The starting design is a 113-residue nanobody that sits against helices and loops of a Helicobacter dihydroneopterin aldolase/epimerase domain-containing protein, using all three CDR loops and some framework.

Target sequence: MSNLTLNNSKQDSAHCVLESKPYTICLEDFILEVIIGILPSEREKAQKILINAEFIWNPKIQAQCEDSMNLDKREDFLDYRDLREFIKESFARQFGLLEEAQSYFYREIPLRFPQIKEFWIKITKLEIFEDCKVSIKINYQK

Starting binder: DVQLVESGGGLVQPGGSLRLSCAASESLFRFNNMAWYRQGPGEQRELVAVITFNGDTNYADSVKGRFTISRDNAKNMVYLLMSNLRPEDTAVYYCNRNSRSPWGQGTQVTVSS

This is the structural model for those sequences.
């Protein structure tokens, strides 16, 4: 144990970073009522949209190995509530096209959530046609 | 009960430097990404920089290479070192955890000759 490349506390003290297996946070069937669309009726009345998304991330474990105690060990964390809230709050911008919303998420999610390596978001207008639903999906990789 | 206190703003000439500080309560700080935002007159609040609890960072394109975010997890502090300041950096600067209310009062940065 002491002779692994992590042979004593001095060598381990401040720079031990490990990656765990990837996790996926799934937002499933997230319904919002929002102002979106370019038609006059869409600008005046909120419509239901359905959001499905997956966010892929690998937690990093940063261990500080001090002489007698490892009191500062920490696990990396990505709170799915922050992702949900960011998506919800973003629609206060009252995007025109669905593509505008997706461009915003494509730019902002990786900036705000550096832990995320890959994601996709699918936004579906539920009320646009009697005989079908329409969605725009984006995929992001670092 | 105030949970976020931003400080360190002021009046500075173009090309100058400032260091902003943010004191956060442990509940806002622990395990969370922390970020700096700014809001100019009549503008929406925009992300400036983010730092994860493990120290990974991202920056808005407008500030890359000029601003540095850092954190002191033992003191629940987040910092923004701003260098080579420009008039367009004039704004109220806020720190916050990513995507979560509440907001502090912010600290004003004014860059002008």
């Amino acid at each position: 144990m002491s002779n692994l490349t992590l042979n004593n506390s001095k060598q381990d003290s401040a720079h031990c970073v490990l990656e765990s297996k990837p996790y996926t946070i799934c937002l499933e069937d997230f319904i919002l009522e929002v102002i979106i669309g370019i038609l006059p009726s869409e600008r005046e009345k909120a419509q239901k949209i359905l959001i499905n998304a997956e966010f892929i991330w690998n937690p990093k474990i940063q261990a500080q190995c001090e002489d007698s105690m490892n009191l500062d060990k920490r696990e990396d964390f990505l709170d799915y509530r922050d992702l949900r809230e960011f998506i919800k709050e973003s629609f206060a911008r009252q995007f025109g096209l669905l593509e505008e919303a997706q461009s915003y998420f494509y730019r902002e999610i990786p900036l705000r959530f550096p832990q995320i390596k890959e994601f996709w978001i699918k936004i579906t207008k539920l009320e646009i046609f009697e005989d079908c639903k329409v969605s725009i999906k984006i995929n992001y990789q670092k | 009960d105030v949970q976020l206190v931003e400080s360190g703003g002021g009046l500075v000439q173009p090309g100058g430097s400032l260091r902003l500080s943010c004191a956060a309560s442990e509940s806002l700080f622990r395990f969370n990404n922390m970020a700096w935002y700014r809001q100019g007159p009549g503008e929406q609040r925009e992300l400036v920089a983010v730092i994860t609890f493990n120290g990974d960072t991202n920056y808005a394109d407008s500030v890359k290479g000029r601003f540095t975010i850092s954190r002191d997890n033992a003191k629940n502090m987040v910092y923004l070192l701003m260098s080579n300041l420009r008039p367009e950096d004039t704004a109220v600067y806020y720190c916050n955890r990513n995507s979560r209310s509440p907001w502090g009062q912010g600290t004003q940065v004014t860059v002008s000759s």

All structures and binding outcomes here are computed, and none has been measured. Numbering is sequential along each chain and follows no antibody scheme.

Binder residues N33, L47, V50, T52, N58 and N98 gather around the target's P110 to Q115 stretch. The binder's R100 forms salt bridges with target D79 and D82, and its D56 pairs with target K60. Each step modifies the best design so far, the incumbent.

From what the model says, D to E at position 56 likely has little effect on binding, so the incumbent stays. The longer CDR2 acid loses the salt bridge to target K60 and only grazes target P114, which suggests that this bridge contributes little.

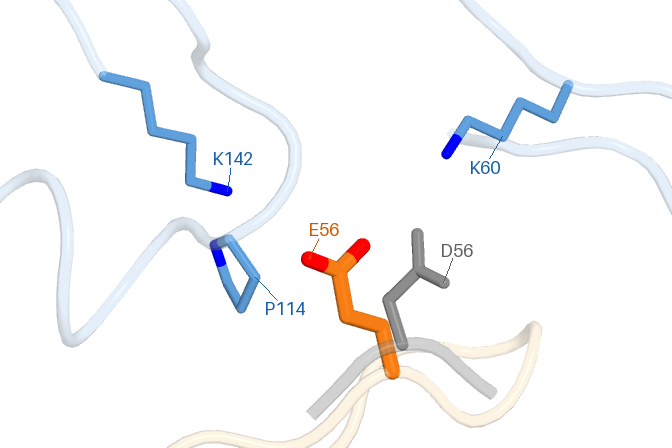
D to E at position 56, with the old side chain gray, the new one orange, and target K60, P114 and K142 blue. Throughout, dashed lines are the polar contacts of just the one model drawn; a bond that most other predictions lack is treated as absent in the text.

As long as F to Q at position 29 is included, the binder is expected to outbind the incumbent, and the swap is kept. The CDR1 phenylalanine has no lasting target contact, whereas Q29 makes a backbone hydrogen bond to target R74. Binder N32 gains a hydrogen bond to target D76 and replaces binder F31 against target F77, so the benefit may come from the loop resettling.

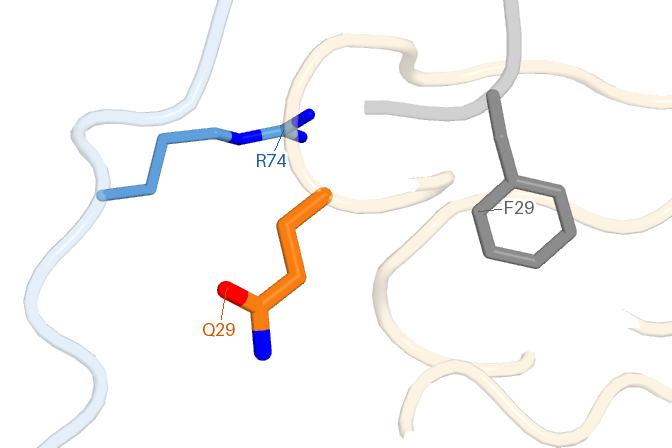
F to Q at position 29 near target R74, with the old binder laid onto the new pose.

What N to Q at position 32 does to predicted binding is reduce it, and the swap is dropped. Glutamine in this CDR1 slot still bonds to target D76 and rests on F77, but loses the hydrogen bond to the F77 backbone. The extra carbon probably makes both bonds hard to satisfy together.

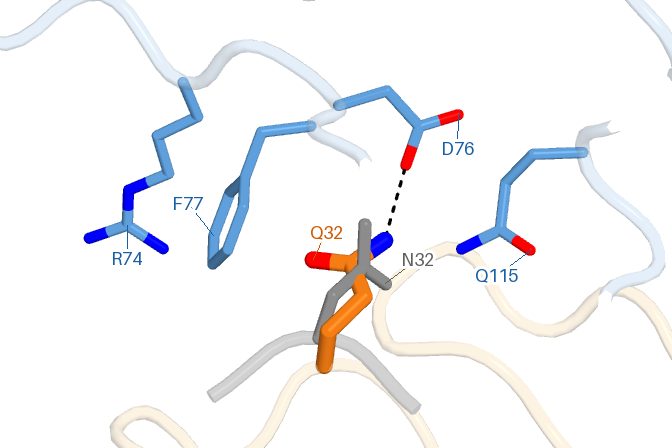
N to Q at position 32, with target R74, D76, F77 and Q115.

Where N to W at position 33 is made, predicted affinity falls steeply, and the incumbent stands. This CDR1 asparagine hydrogen-bonds to target Q115 and the backbone of target R112. With tryptophan the binder cannot be placed reliably, perhaps because the bulky ring does not fit a small polar site.

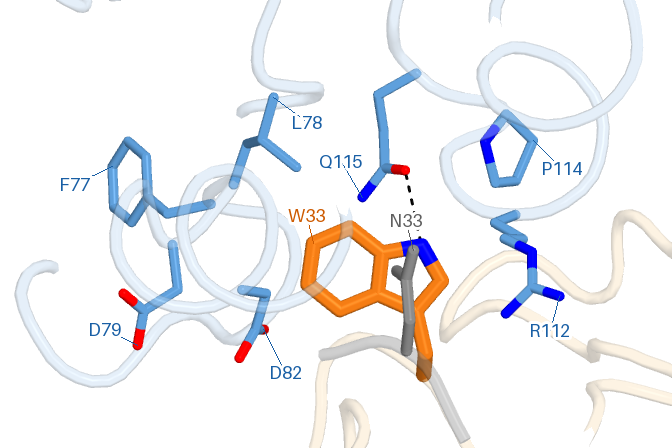
N to W at position 33, with target residues including F77, R112 and Q115.

For N to D at position 58, computed binding is far lower, so asparagine stays. From CDR2 it bonds to the backbone of target P110 and L111 and lies against L111 and P114. The variant has no dependable pose. Aspartate lacks the amide's hydrogen-bond donor and would plausibly point a negative charge at backbone carbonyls.

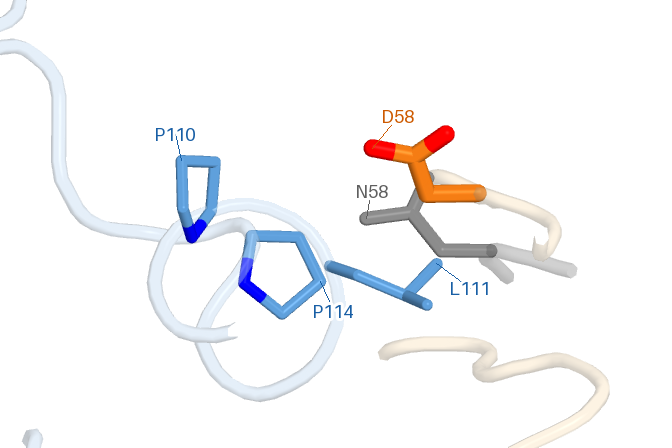
N to D at position 58, with target P110, L111 and P114.

Against the incumbent, N to K at position 98 is predicted to leave a much poorer binder, and it is discarded. The CDR3 asparagine rests against target D82 and F113, while the lysine variant's placement is uncertain. A positive charge may be unwelcome near target F113 and R112, despite the neighboring acid.

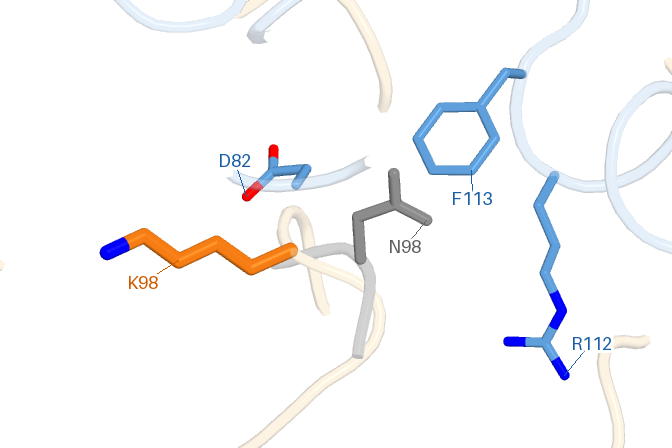
N to K at position 98, with target D82, R112 and F113.

From what the model says, combining N to Q at position 32, R to K at position 97 and R to N at position 100 likely diminishes binding, and none is kept. Binder Q32 loses the hydrogen bond to target D76. In CDR3, position 97 only brushes target D82 either way, and N100 gives up the salt bridges to target D79 and D82. That lost charge pairing may matter, but Q32 is already unfavorable alone.

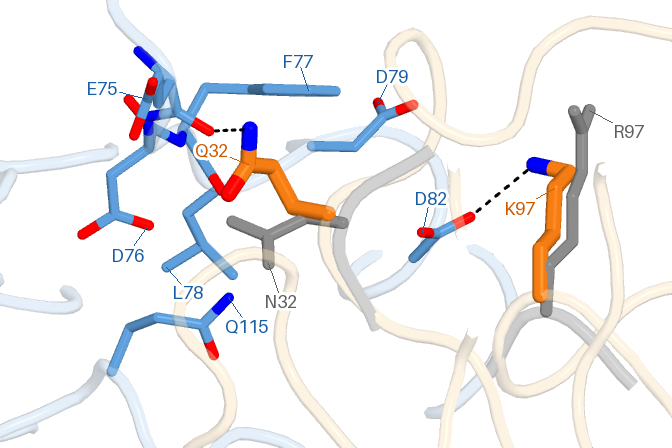
N to Q at position 32 and R to K at position 97, with target residues including D76, F77 and D82.

With R to D at position 30, F to Q at position 53 and N to M at position 98 included, the binder is expected to track the incumbent closely and does not replace it. Position 30 in CDR1 remains marginal, and position 53 in CDR2 leaves target R74. Binder M98 keeps target D82 and trades F113 for R112, while binder R100 stops packing against D82. The swaps could each be neutral or could offset one another.

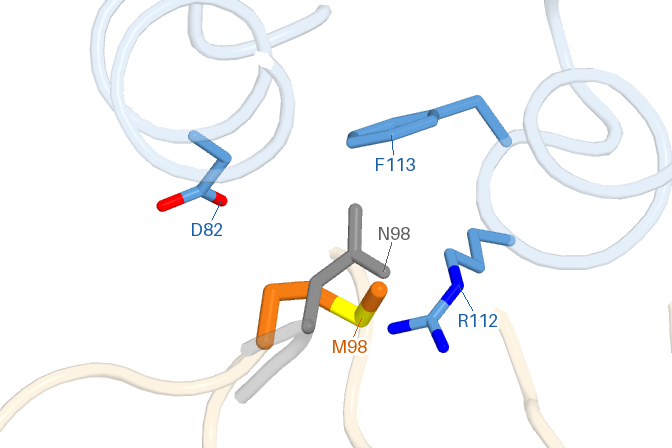
N to M at position 98, with target D82, R112 and F113.

What N to I at position 98 does to modelled binding is improve it, making a new incumbent. Isoleucine keeps target D82 and F113 and adds R112, so a compact, branched hydrophobe seems to suit the site. Binder V50, T52 and S99 also gain packing against target R112, Q115 and F86 respectively, although binder R100 loses its packing against D82.

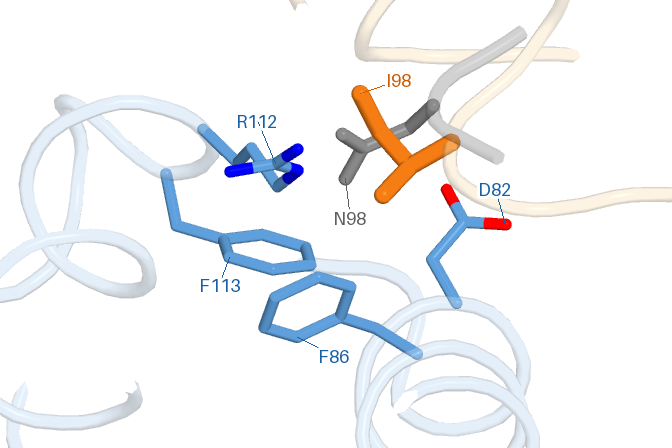
N to I at position 98, with target D82, F86, R112 and F113.

Where S to D at position 99 is made, predicted affinity drops, and the swap is left behind. The CDR3 aspartate stays against target F86 and gains a salt bridge to target R112. However, binder I98 comes away from target D82, and binder R100 loses its bridge to target D79. The new ion pair apparently does not repay that disturbance.

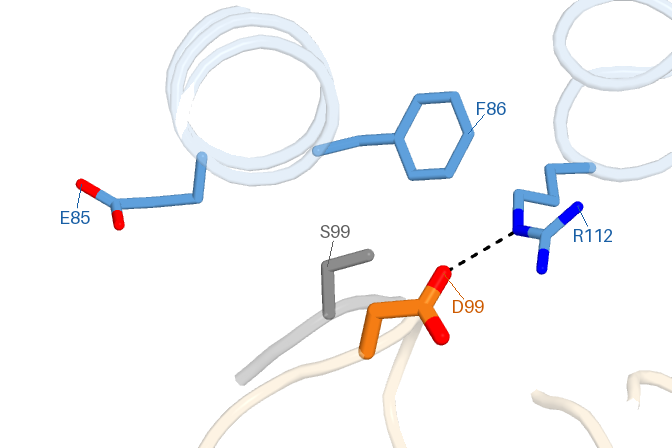
S to D at position 99, with target E85, F86 and R112.

For N to H at position 33, F to Y at position 53 and R to L at position 100 together, computed binding is much lower, and the incumbent holds. Binder H33 keeps the bond to target Q115 and meets F113, but loses the R112 backbone. Binder Y53 hardly reaches target R74, and binder L100 lies against target E89 with no salt bridges. The lost polar contacts are plausible causes, though their shares cannot be separated.

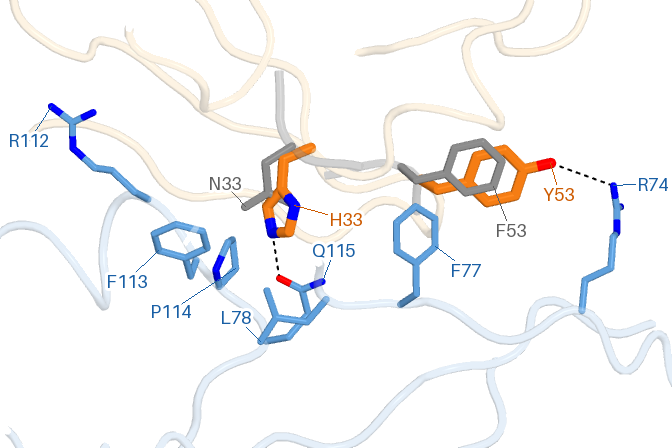
N to H at position 33 and F to Y at position 53, with target residues including R74, R112, F113 and Q115.

Against the incumbent, N to S at position 32, N to S at position 54 and S to A at position 99 are together predicted to give a better binder, and all are carried forward. Binder S32 keeps the bond to the target's F77 backbone, loses the one to D76 and gains packing against D79. In CDR2, S54 leaves target K60 but still bonds to D76, and binder A99 touches target E85 as well as F86.

Binder F53 now settles against target D76 and F77, with a backbone hydrogen bond to D76, while binder Q44 loses its bond to target R93 and binder R100 leaves target E85. Smaller side chains may let the loops sit closer, but no single swap can take the credit.

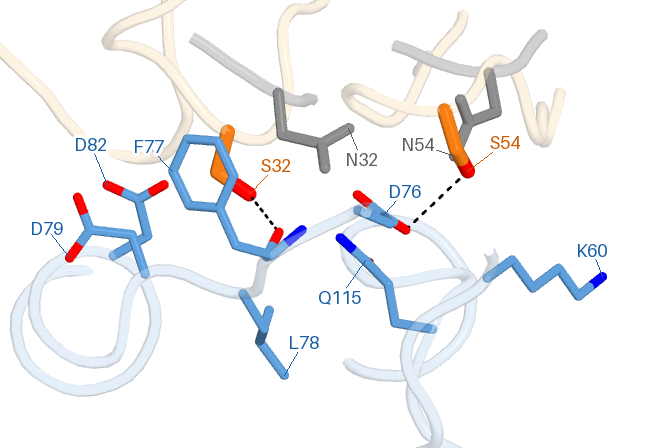
N to S at positions 32 and 54, with target residues including K60, D76, F77 and D79.

From what the model says, V to L at position 50 likely diminishes binding greatly, so valine stays. Either CDR2 residue contacts target R112 and P114, but with leucine, binder S32, L47 and F53 lose their packing against target D79, L111 and R74 respectively. The larger side chain may wedge the surfaces apart.

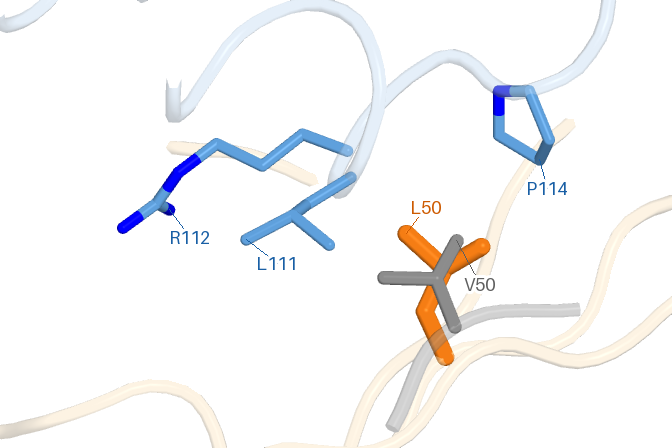
V to L at position 50, with target L111, R112 and P114.

As long as R to K at position 30, N to M at position 33 and A to Y at position 99 are included, the binder is expected to underperform the incumbent badly, and the set is dropped. No trustworthy pose emerges. Binder R30 only skims target F77 to begin with, so likelier causes are the loss of N33's bonds to target R112 and Q115, or tyrosine crowding target E85 and F86.

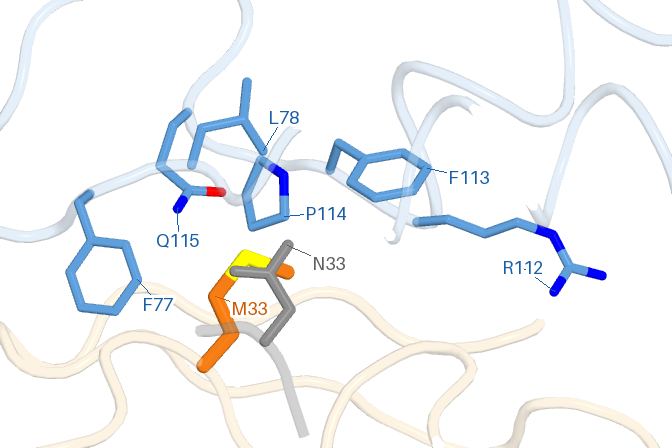
N to M at position 33, with target residues including R112, F113 and Q115.

What N to G at position 33 does to predicted binding is reduce it sharply, and asparagine is retained. Glycine loses the bonds to target R112 and Q115, and binder S32 and F53 lose theirs to target F77 and D76. New contacts elsewhere, including binder Q44 with target R93, do not compensate. Since shrinking this residue hurts as well as enlarging it, the amide itself appears important.

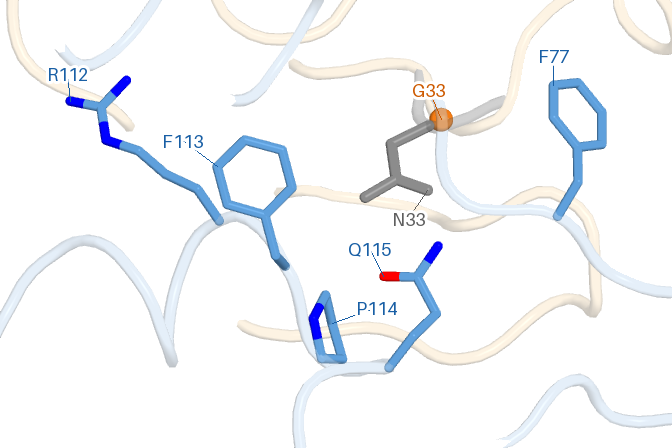
N to G at position 33, with target residues including F77, R112 and Q115.

Where T to L at position 57 is made, modelled affinity declines, and the incumbent is unchanged. The CDR2 threonine scarcely meets target P114, and leucine has no stable contact. Elsewhere, binder Q44 and R100 regain contacts with target R93 and E85, so the contacts do not explain the result.

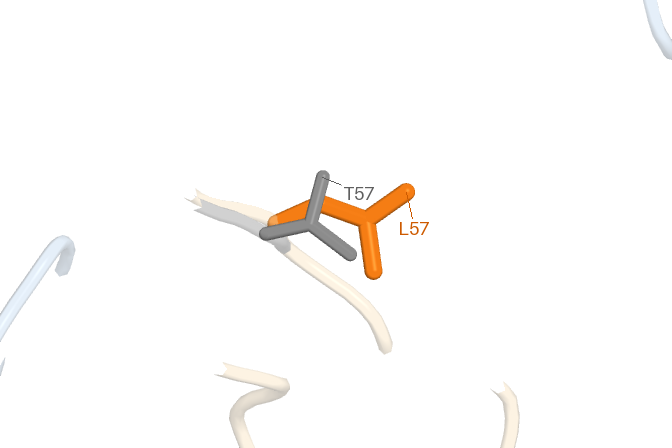
T to L at position 57, with no target residue close enough to be drawn.

For I to W at position 98, predicted binding is far lower, and isoleucine stays. Tryptophan holds on to target D82 but loses R112 and F113. Binder A99 also leaves target E85, and binder R100 loses its bridge to target D79, suggesting that the large ring displaces CDR3.

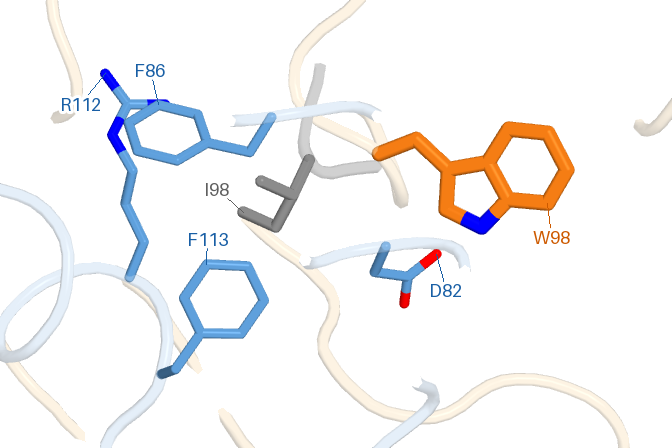
I to W at position 98, with target D82, F86, R112 and F113.

The best design overall carries F to Q at position 29, N to S at positions 32 and 54, N to I at position 98 and S to A at position 99. It is predicted to bind far better than the start, and its interface is modelled with confidence.

Final binder: DVQLVESGGGLVQPGGSLRLSCAASESLQRFSNMAWYRQGPGEQRELVAVITFSGDTNYADSVKGRFTISRDNAKNMVYLLMSNLRPEDTAVYYCNRIARSPWGQGTQVTVSS

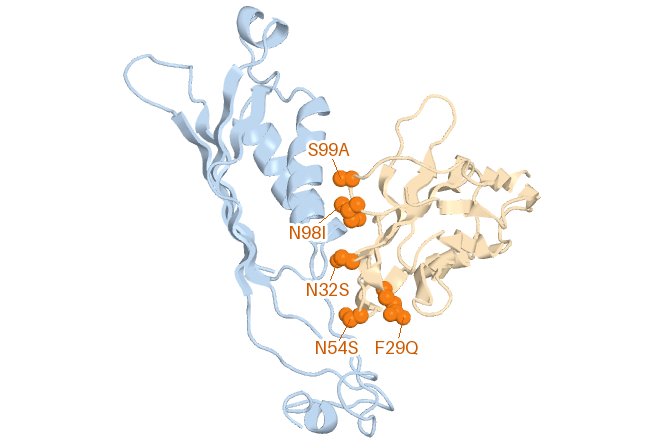
The whole final complex, with the target pale blue, the binder pale orange and side chains that differ from the start as orange spheres.

Along the target's P110 to Q115 stretch, the predictions favor asparagines at binder positions 33 and 58 to hydrogen-bond with the backbone, and compact hydrophobes, valine at 50 and isoleucine at 98, to pack beside it. Toward the target's R74 to D79 loop, they favor glutamine at 29 and, as a set with alanine at 99, serines at 32 and 54, with binder F53 lying against the loop. Arginine at 100 complements target D79 and D82, although it is never replaced on its own.

The predictions disfavor extra bulk at binder positions 32 and 50, replacing N33, lysine or tryptophan at 98, aspartate at 58 or 99, and leucine at 57. Overall, they favor close fit and well-placed backbone hydrogen bonds over added size or charge.